User: What is the target, and where does the binder sit?

Reply: It is a GreA/GreB family transcription elongation factor from Chitinophaga, possibly just one domain. The site comprises strands and nearby helices and loops.

User: Here is the target sequence: MNITQKSQPIIHQDDHAIILTYLGTEATDPLKTKLEQAKIVPQDEFPRDVVRLHSRVVVRDKMARMNFTYHMALPGSNQSVVAPIGMAILGLQKGEEVRLQERNGKKYYIVMEVSNPTS

And the starting design, an 87-residue minibinder: NPADGVDFEVEIDGSIAGLARVVRRVERERLSERRLRLVVESLYDHARDNGLTVREIKEAFRRYPRAYRVLLEVVRERERQERRERQ

The predicted pose of the binder on its target:
Amino acid sequence: MNITQKSQPIIHQDDHAIILTYLGTEATDPLKTKLEQAKIVPQDEFPRDVVRLHSRVVVRDKMARMNFTYHMALPGSNQSVVAPIGMAILGLQKGEEVRLQERNGKKYYIVMEVSNPTS
Amino acid sequence: NPADGVDFEVEIDGSIAGLARVVRRVERERLSERRLRLVVESLYDHARDNGLTVREIKEAFRRYPRAYRVLLEVVRERERQERRERQ
Repeated sequence: MNITQKSQPIIHQDDHAIILTYLGTEATDPLKTKLEQAKIVPQDEFPRDVVRLHSRVVVRDKMARMNFTYHMALPGSNQSVVAPIGMAILGLQKGEEVRLQERNGKKYYIVMEVSNPTS
Repeated sequence: NPADGVDFEVEIDGSIAGLARVVRRVERERLSERRLRLVVESLYDHARDNGLTVREIKEAFRRYPRAYRVLLEVVRERERQERRERQ
């Protein structure tokens, strides 16, 4: 599985620490690759419209013209950061596009909306 | 085909009934065959990712003949792909 995007992902430092505990052992783990390429930022530098853990995200499947509501959760739910679409959109800003190449072909996603929890 | 310009807003809650309501909307729009295949593939893959079994997805589609025909094609293709990857 390959994930292709134009911009460097932005990952919250707290999320980075949590996600590290769920990495697989494979050298080509796409989540591991995303973390290695990402800019890791503290809370005060993290943009409000970037996908992070616990974001509510409206994701568009471009080819199907379908908008799905996706909830970025920890592993243990179907819509988790370790699921293919979760890995693809983690660290993307609203308006950014990602290509996901899987065994069933290519999927093209756009992040349409991001709602992040306040704390 | 003007129906091919229609967007769908989807929230699949892991239930057969929830998926069936989406499929009903899709069937009513009378999409081109090309667009219908793309929509059904997306729904199938998303429903599987949300924990629905093949049997449950078939149940959600059964009442909608055009969408159901396309679903059966998608299921066969996905199963062939899975067999190839195991070899």

Reply: All structures and binding outcomes here come from computational prediction, not measurement. Each round mutates the binder and is compared with the parent, the best design so far.

User: Binder strand residue Glu9 rests on and hydrogen-bonds to target Asn67. True or false: Glu9Lys would favor binding.

Reply: False; predicted binding is essentially unaffected, so the parent stays. Lysine only grazes Asn67, suggesting that the hydrogen bond is dispensable or offset by small shifts elsewhere.

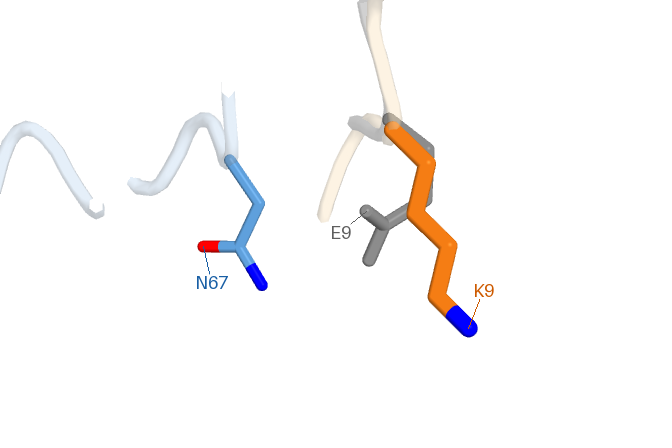
Glu9Lys beside target Asn67, with the old side chain gray, the new one orange and target residues blue. In every panel, a dashed line is a polar contact in that particular model; a bond that most other predictions lack is treated as absent in the text.

User: Asp45, on helix 2, hydrogen-bonds to target Asn104 and forms a salt bridge with Lys107. Does Asp45Ser bind better?

Reply: No, predicted binding stays about the same, and the mutation is dropped. Serine makes no lasting contact, so those polar links probably contribute little.

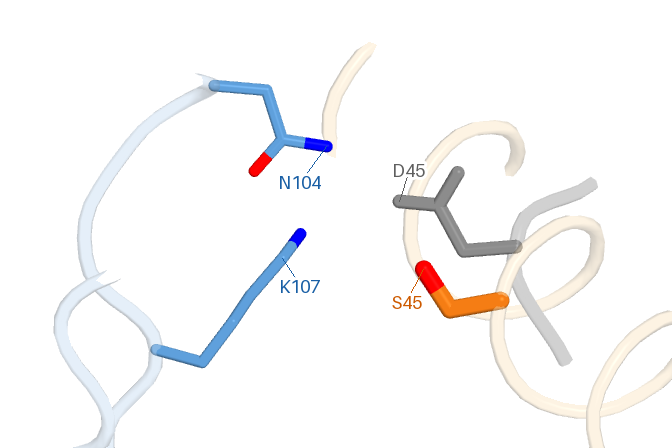
Asp45Ser with target Asn104 and Lys107.

User: Asp49, also on helix 2, brushes target Asn78. Is Asp49Glu an upgrade or a downgrade?

Reply: Neither; a predicted sideways move, leaving the parent unchanged. The longer side chain reaches target Pro84 and Ile85, but an acid may gain little against nonpolar residues.

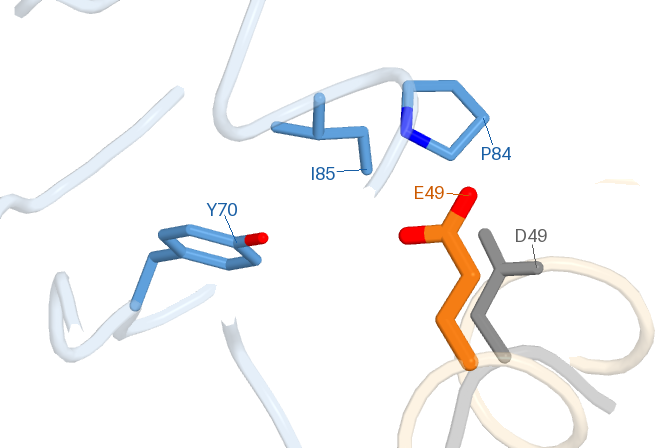
Asp49Glu with target Tyr70, Pro84 and Ile85.

User: Loop residue Asp13 has no stable target contact. How does Asp13Lys compare with the parent?

Reply: It outperforms it in predicted affinity and becomes the parent. Lysine just grazes target His71, while binder Asn50 settles against target Gln79 and binder Asp45 loses its bond to target Asn104. These changes do not clearly explain the gain.

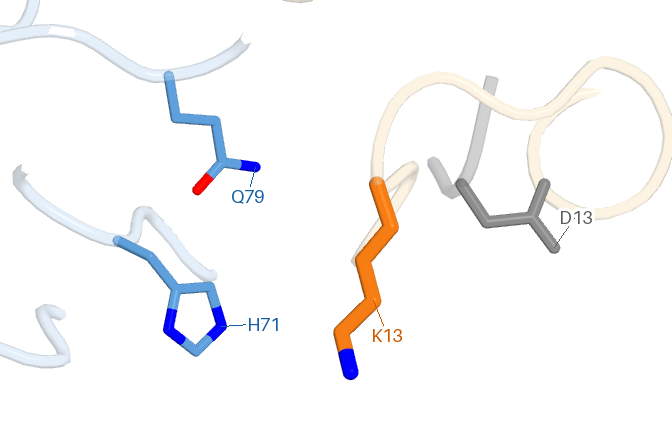
Asp13Lys with target His71 and Gln79.

User: On helix 2, Val39 touches target Met66 and His46 touches target Phe68; on helix 4, Gln81 meets target Asn104. Up, down or flat after Val39Ile/His46Asn/Gln81Arg?

Reply: Predicted binding is far down, so all three are discarded. Ile39 and Asn46 keep their partners, Arg81 only skims target Arg103 and Asn104, and binder Phe8 loses its backbone bond to target Arg65. Weakened strand pairing may contribute, but no single mutation can be blamed.

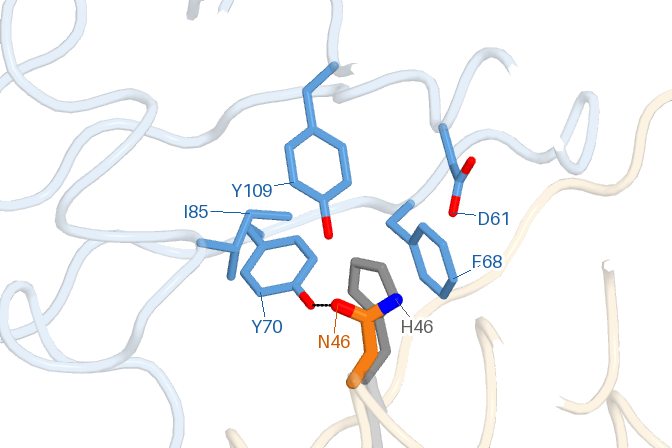
His46Asn with target Phe68, Tyr70 and Ile85.

User: His46 lies against target Phe68. Does His46Leu make the binder stick better?

Reply: No, modelled binding stays roughly where it was, as does the parent. Leucine still meets Phe68, binder Asp49 gains a hydrogen bond to target Tyr70, and packing around target Met66 reshuffles. Greater hydrophobicity alone seems insufficient.

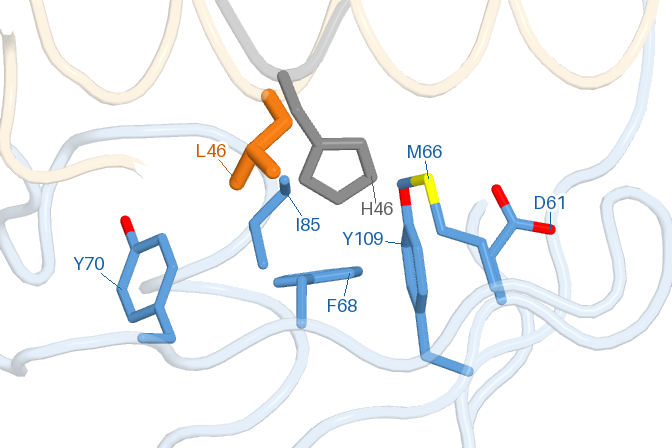
His46Leu with target Met66, Phe68, Tyr70 and Ile85.

User: Glu85, on helix 4, lies against target Arg103 in a salt bridge. True or false: Glu85Tyr would favor binding.

Reply: False; predicted binding is about level, so it is not kept. Tyrosine still rests on Arg103, and binder Glu82 takes over the salt bridge, perhaps compensating.

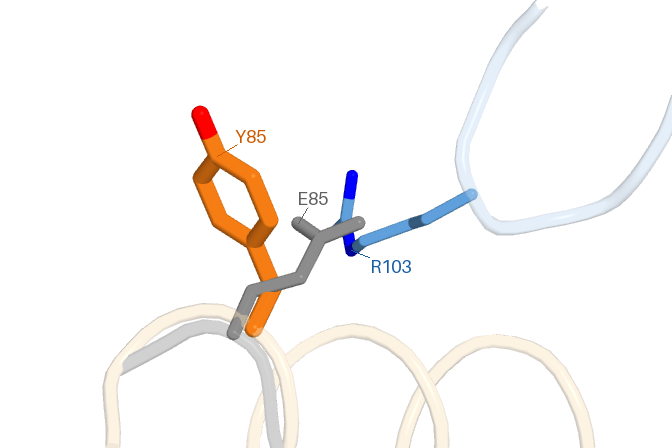
Glu85Tyr with target Arg103.

User: Loop residue Asp7 forms salt bridges with target Arg60 and Arg65. Strand residue Phe8 touches target Met66 and pairs with the Arg65 and Asn67 backbone. Leu43, on helix 2, covers target Met66 and Phe68. Does Asp7Glu/Phe8Tyr/Leu43Ala bind better?

Reply: No, it is predicted to bind worse and is dropped. Glu7 bridges only to Arg60, Tyr8 keeps the old contacts, and Ala43 scarcely reaches either partner. Lost hydrophobic packing is a plausible cause, though it is not isolated.

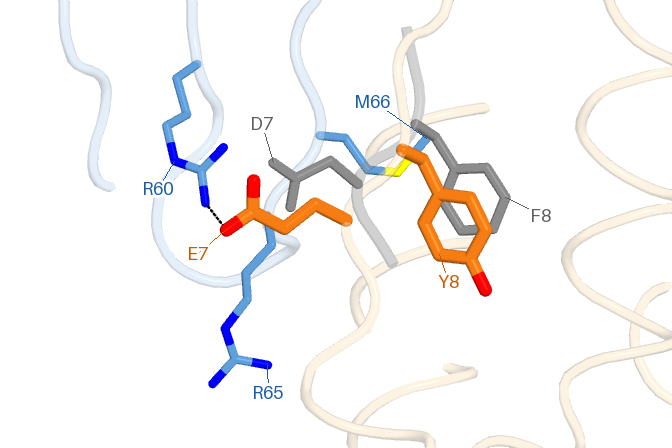
Phe8Tyr and Asp7Glu with target Arg60, Arg65 and Met66.

User: Is Phe8Met, replacing that ring beside target Met66, an upgrade or a downgrade?

Reply: A predicted downgrade, so Phe8 stays. Methionine still touches Met66 but loses the backbone bond to target Arg65. Binder Gly5 and Asp7 also lose links to Arg65, and Glu9 its bond to target Asn67. The rigid ring probably steadies this stretch.

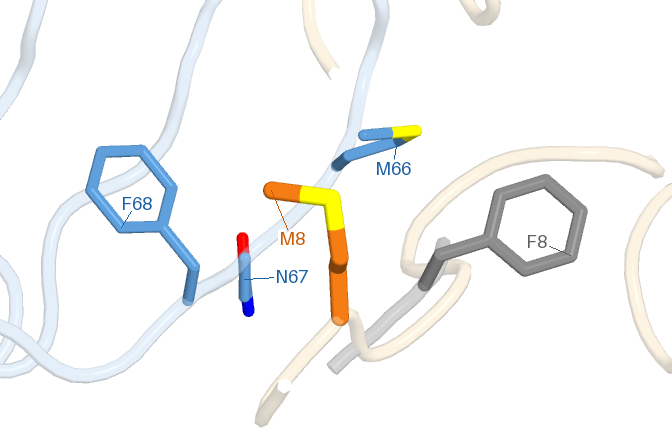
Phe8Met with target Met66, Asn67 and Phe68, the old binder overlaid on the new pose.

User: Glu82, on helix 4, has no lasting target contact in the parent. How does Glu82Asp compare?

Reply: It closely matches the parent's predicted affinity and is not adopted. Aspartate makes no stable contact either, which probably explains the indifference.

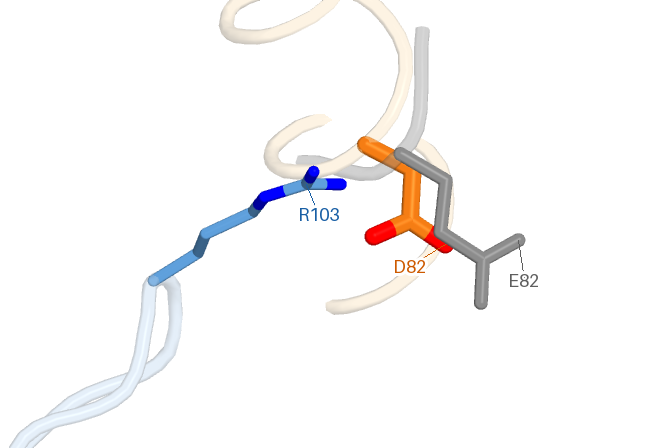
Glu82Asp with target Arg103.

User: Back to His46, against target Phe68. Up, down or flat after His46Met?

Reply: Up in the prediction, making this the parent. Methionine spans target Phe68, Tyr70 and Ile85. Binder Asp49 now rests on Tyr70 and hydrogen-bonds to it and to the Ile85 backbone. A long, flexible, nonpolar chain apparently fills this patch as histidine and branched leucine do not.

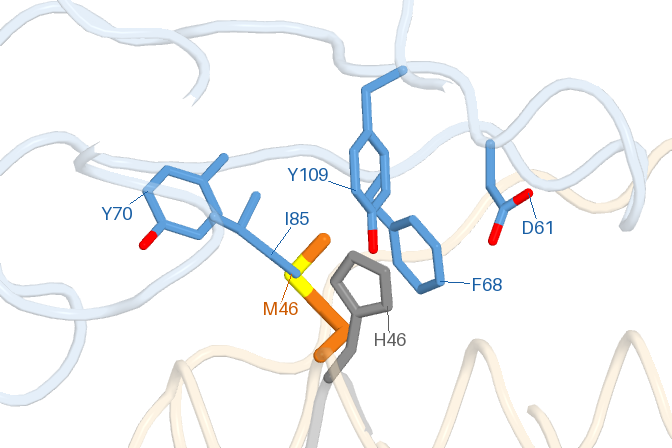
His46Met with target Phe68, Tyr70 and Ile85.

User: Asp49 now touches and hydrogen-bonds to target Tyr70 and Ile85. Does Asp49Trp make the binder stick better?

Reply: No, predicted binding hardly moves, so Asp49 remains. Tryptophan gives up both hydrogen bonds and lies on target Pro84 and Ile85, perhaps an even trade of polar contact for nonpolar.

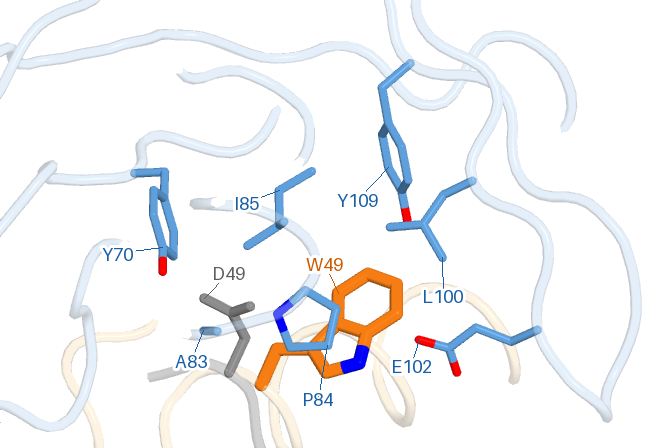
Asp49Trp with target Tyr70, Pro84 and Ile85.

User: Loop residue Glu11 touches target Thr69 and hydrogen-bonds to His71. True or false: Glu11Gln would favor binding.

Reply: False; it is predicted to disfavor binding and is dropped. Glutamine keeps Thr69 but loses the His71 bond. The negative charge probably matters, especially with target Arg56 nearby.

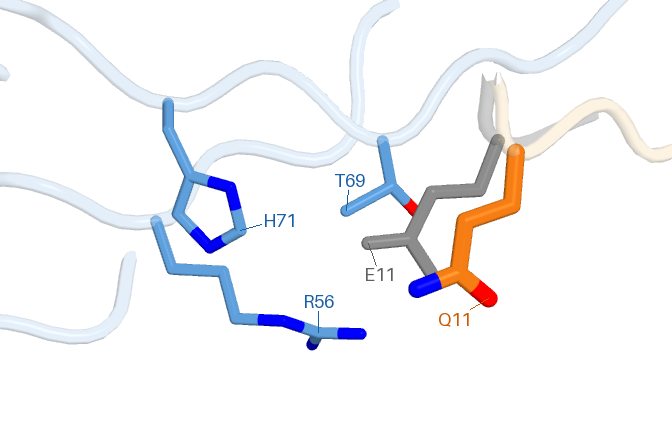
Glu11Gln with target Arg56, Thr69 and His71.

User: Asp7 forms salt bridges with target Arg60 and Arg65, Glu9 hydrogen-bonds to target Asn67, and Asn50, on helix 2, to target Gln79. Does Asp7Tyr/Glu9Gln/Asn50Gln bind better?

Reply: Yes, predicted binding goes up, and all three enter the parent. Tyr7 lies across target Arg60, Arg65, Met66 and Asn67. Gln9 keeps the Asn67 bond, while Gln50 leaves Gln79 and brushes target Thr69, Tyr70 and Asn78. Broad aromatic packing may outweigh the lost salt bridges, but the credit cannot be divided.

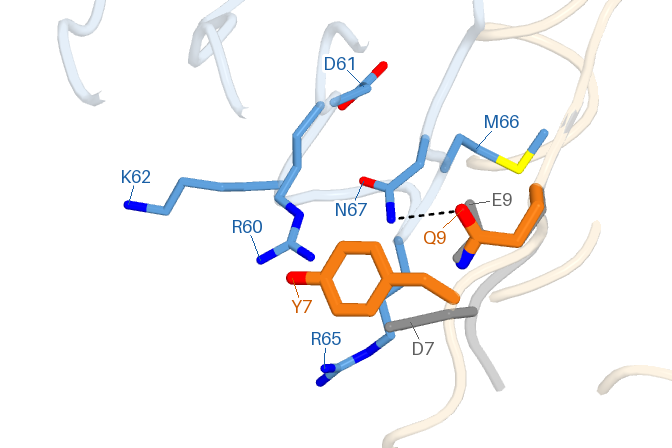
Asp7Tyr and Glu9Gln with target Arg60, Arg65, Met66 and Asn67.

User: Arg84, on helix 4, grazes target Arg103 and Asn104. Is Arg84Leu an upgrade or a downgrade?

Reply: Neither in the prediction, so the parent stands. Leucine makes no lasting contact, and arginine probably had little to lose.

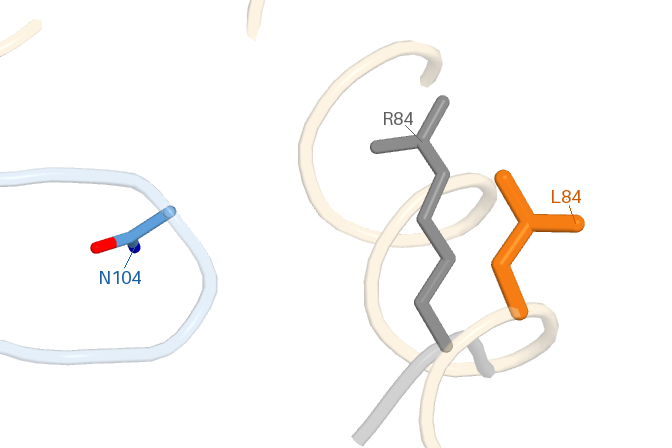
Arg84Leu with target Asn104.

User: Glu11 meets target Thr69 and His71. On helix 2, Leu38 touches target Ala64, and Leu43 target Met66 and Phe68. How does Glu11Arg/Leu38Ile/Leu43Val compare with the parent?

Reply: It falls short in predicted affinity and is discarded. Ile38 and Val43 keep their partners, but binder Tyr7 and Val10 slip off target Met66. Arg11 loses the His71 bond and puts positive charge near target Arg56. That fits the Glu11Gln result, though the other mutations may contribute.

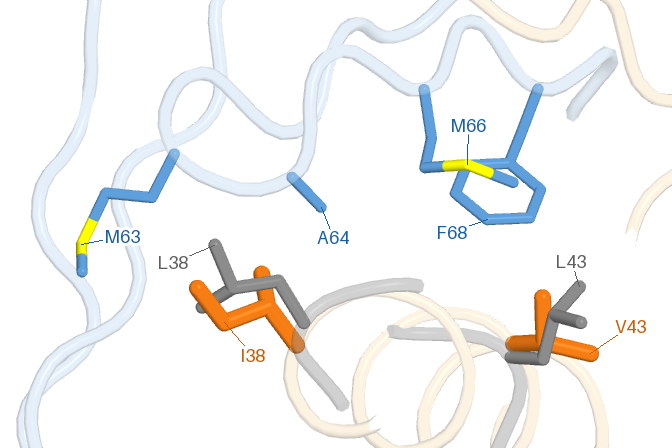
Leu43Val and Leu38Ile with target Met63, Ala64, Met66 and Phe68.

User: Which design is best overall?

Reply: The one carrying Asp7Tyr/Glu9Gln/Asp13Lys/His46Met/Asn50Gln, predicted to bind far better than the start, with a confidently modelled interface: NPADGVYFQVEIKGSIAGLARVVRRVERERLSERRLRLVVESLYDMARDQGLTVREIKEAFRRYPRAYRVLLEVVRERERQERRERQ

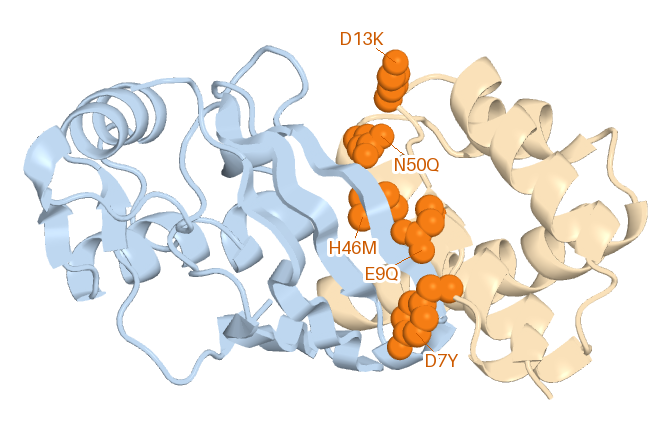
The final complex, target pale blue and binder pale orange, with side chains that differ from the start as orange spheres.

User: What does this target want from a binder?

Reply: The predictions favor a strand, through binder Phe8 and Val10, pairing with the backbone of target Arg65, Asn67 and Thr69. Beside it, they favor nonpolar cover for target Met66 and Phe68 from those two residues, Val39 and Leu43, with flexible Met46 extending to target Tyr70 and Ile85.

They also favor an acid at binder position 11, near target His71 and Arg56. Lysine at 13 helps for unclear reasons, and tyrosine at 7 looks useful, though it appears only alongside the glutamines at 9 and 50. Binder positions 45, 49, 82, 84 and 85 tolerate the substitutions tried.

The predictions argue against replacing the Phe8 ring with a flexible chain, removing the negative charge at 11 and, less certainly, shrinking Leu43.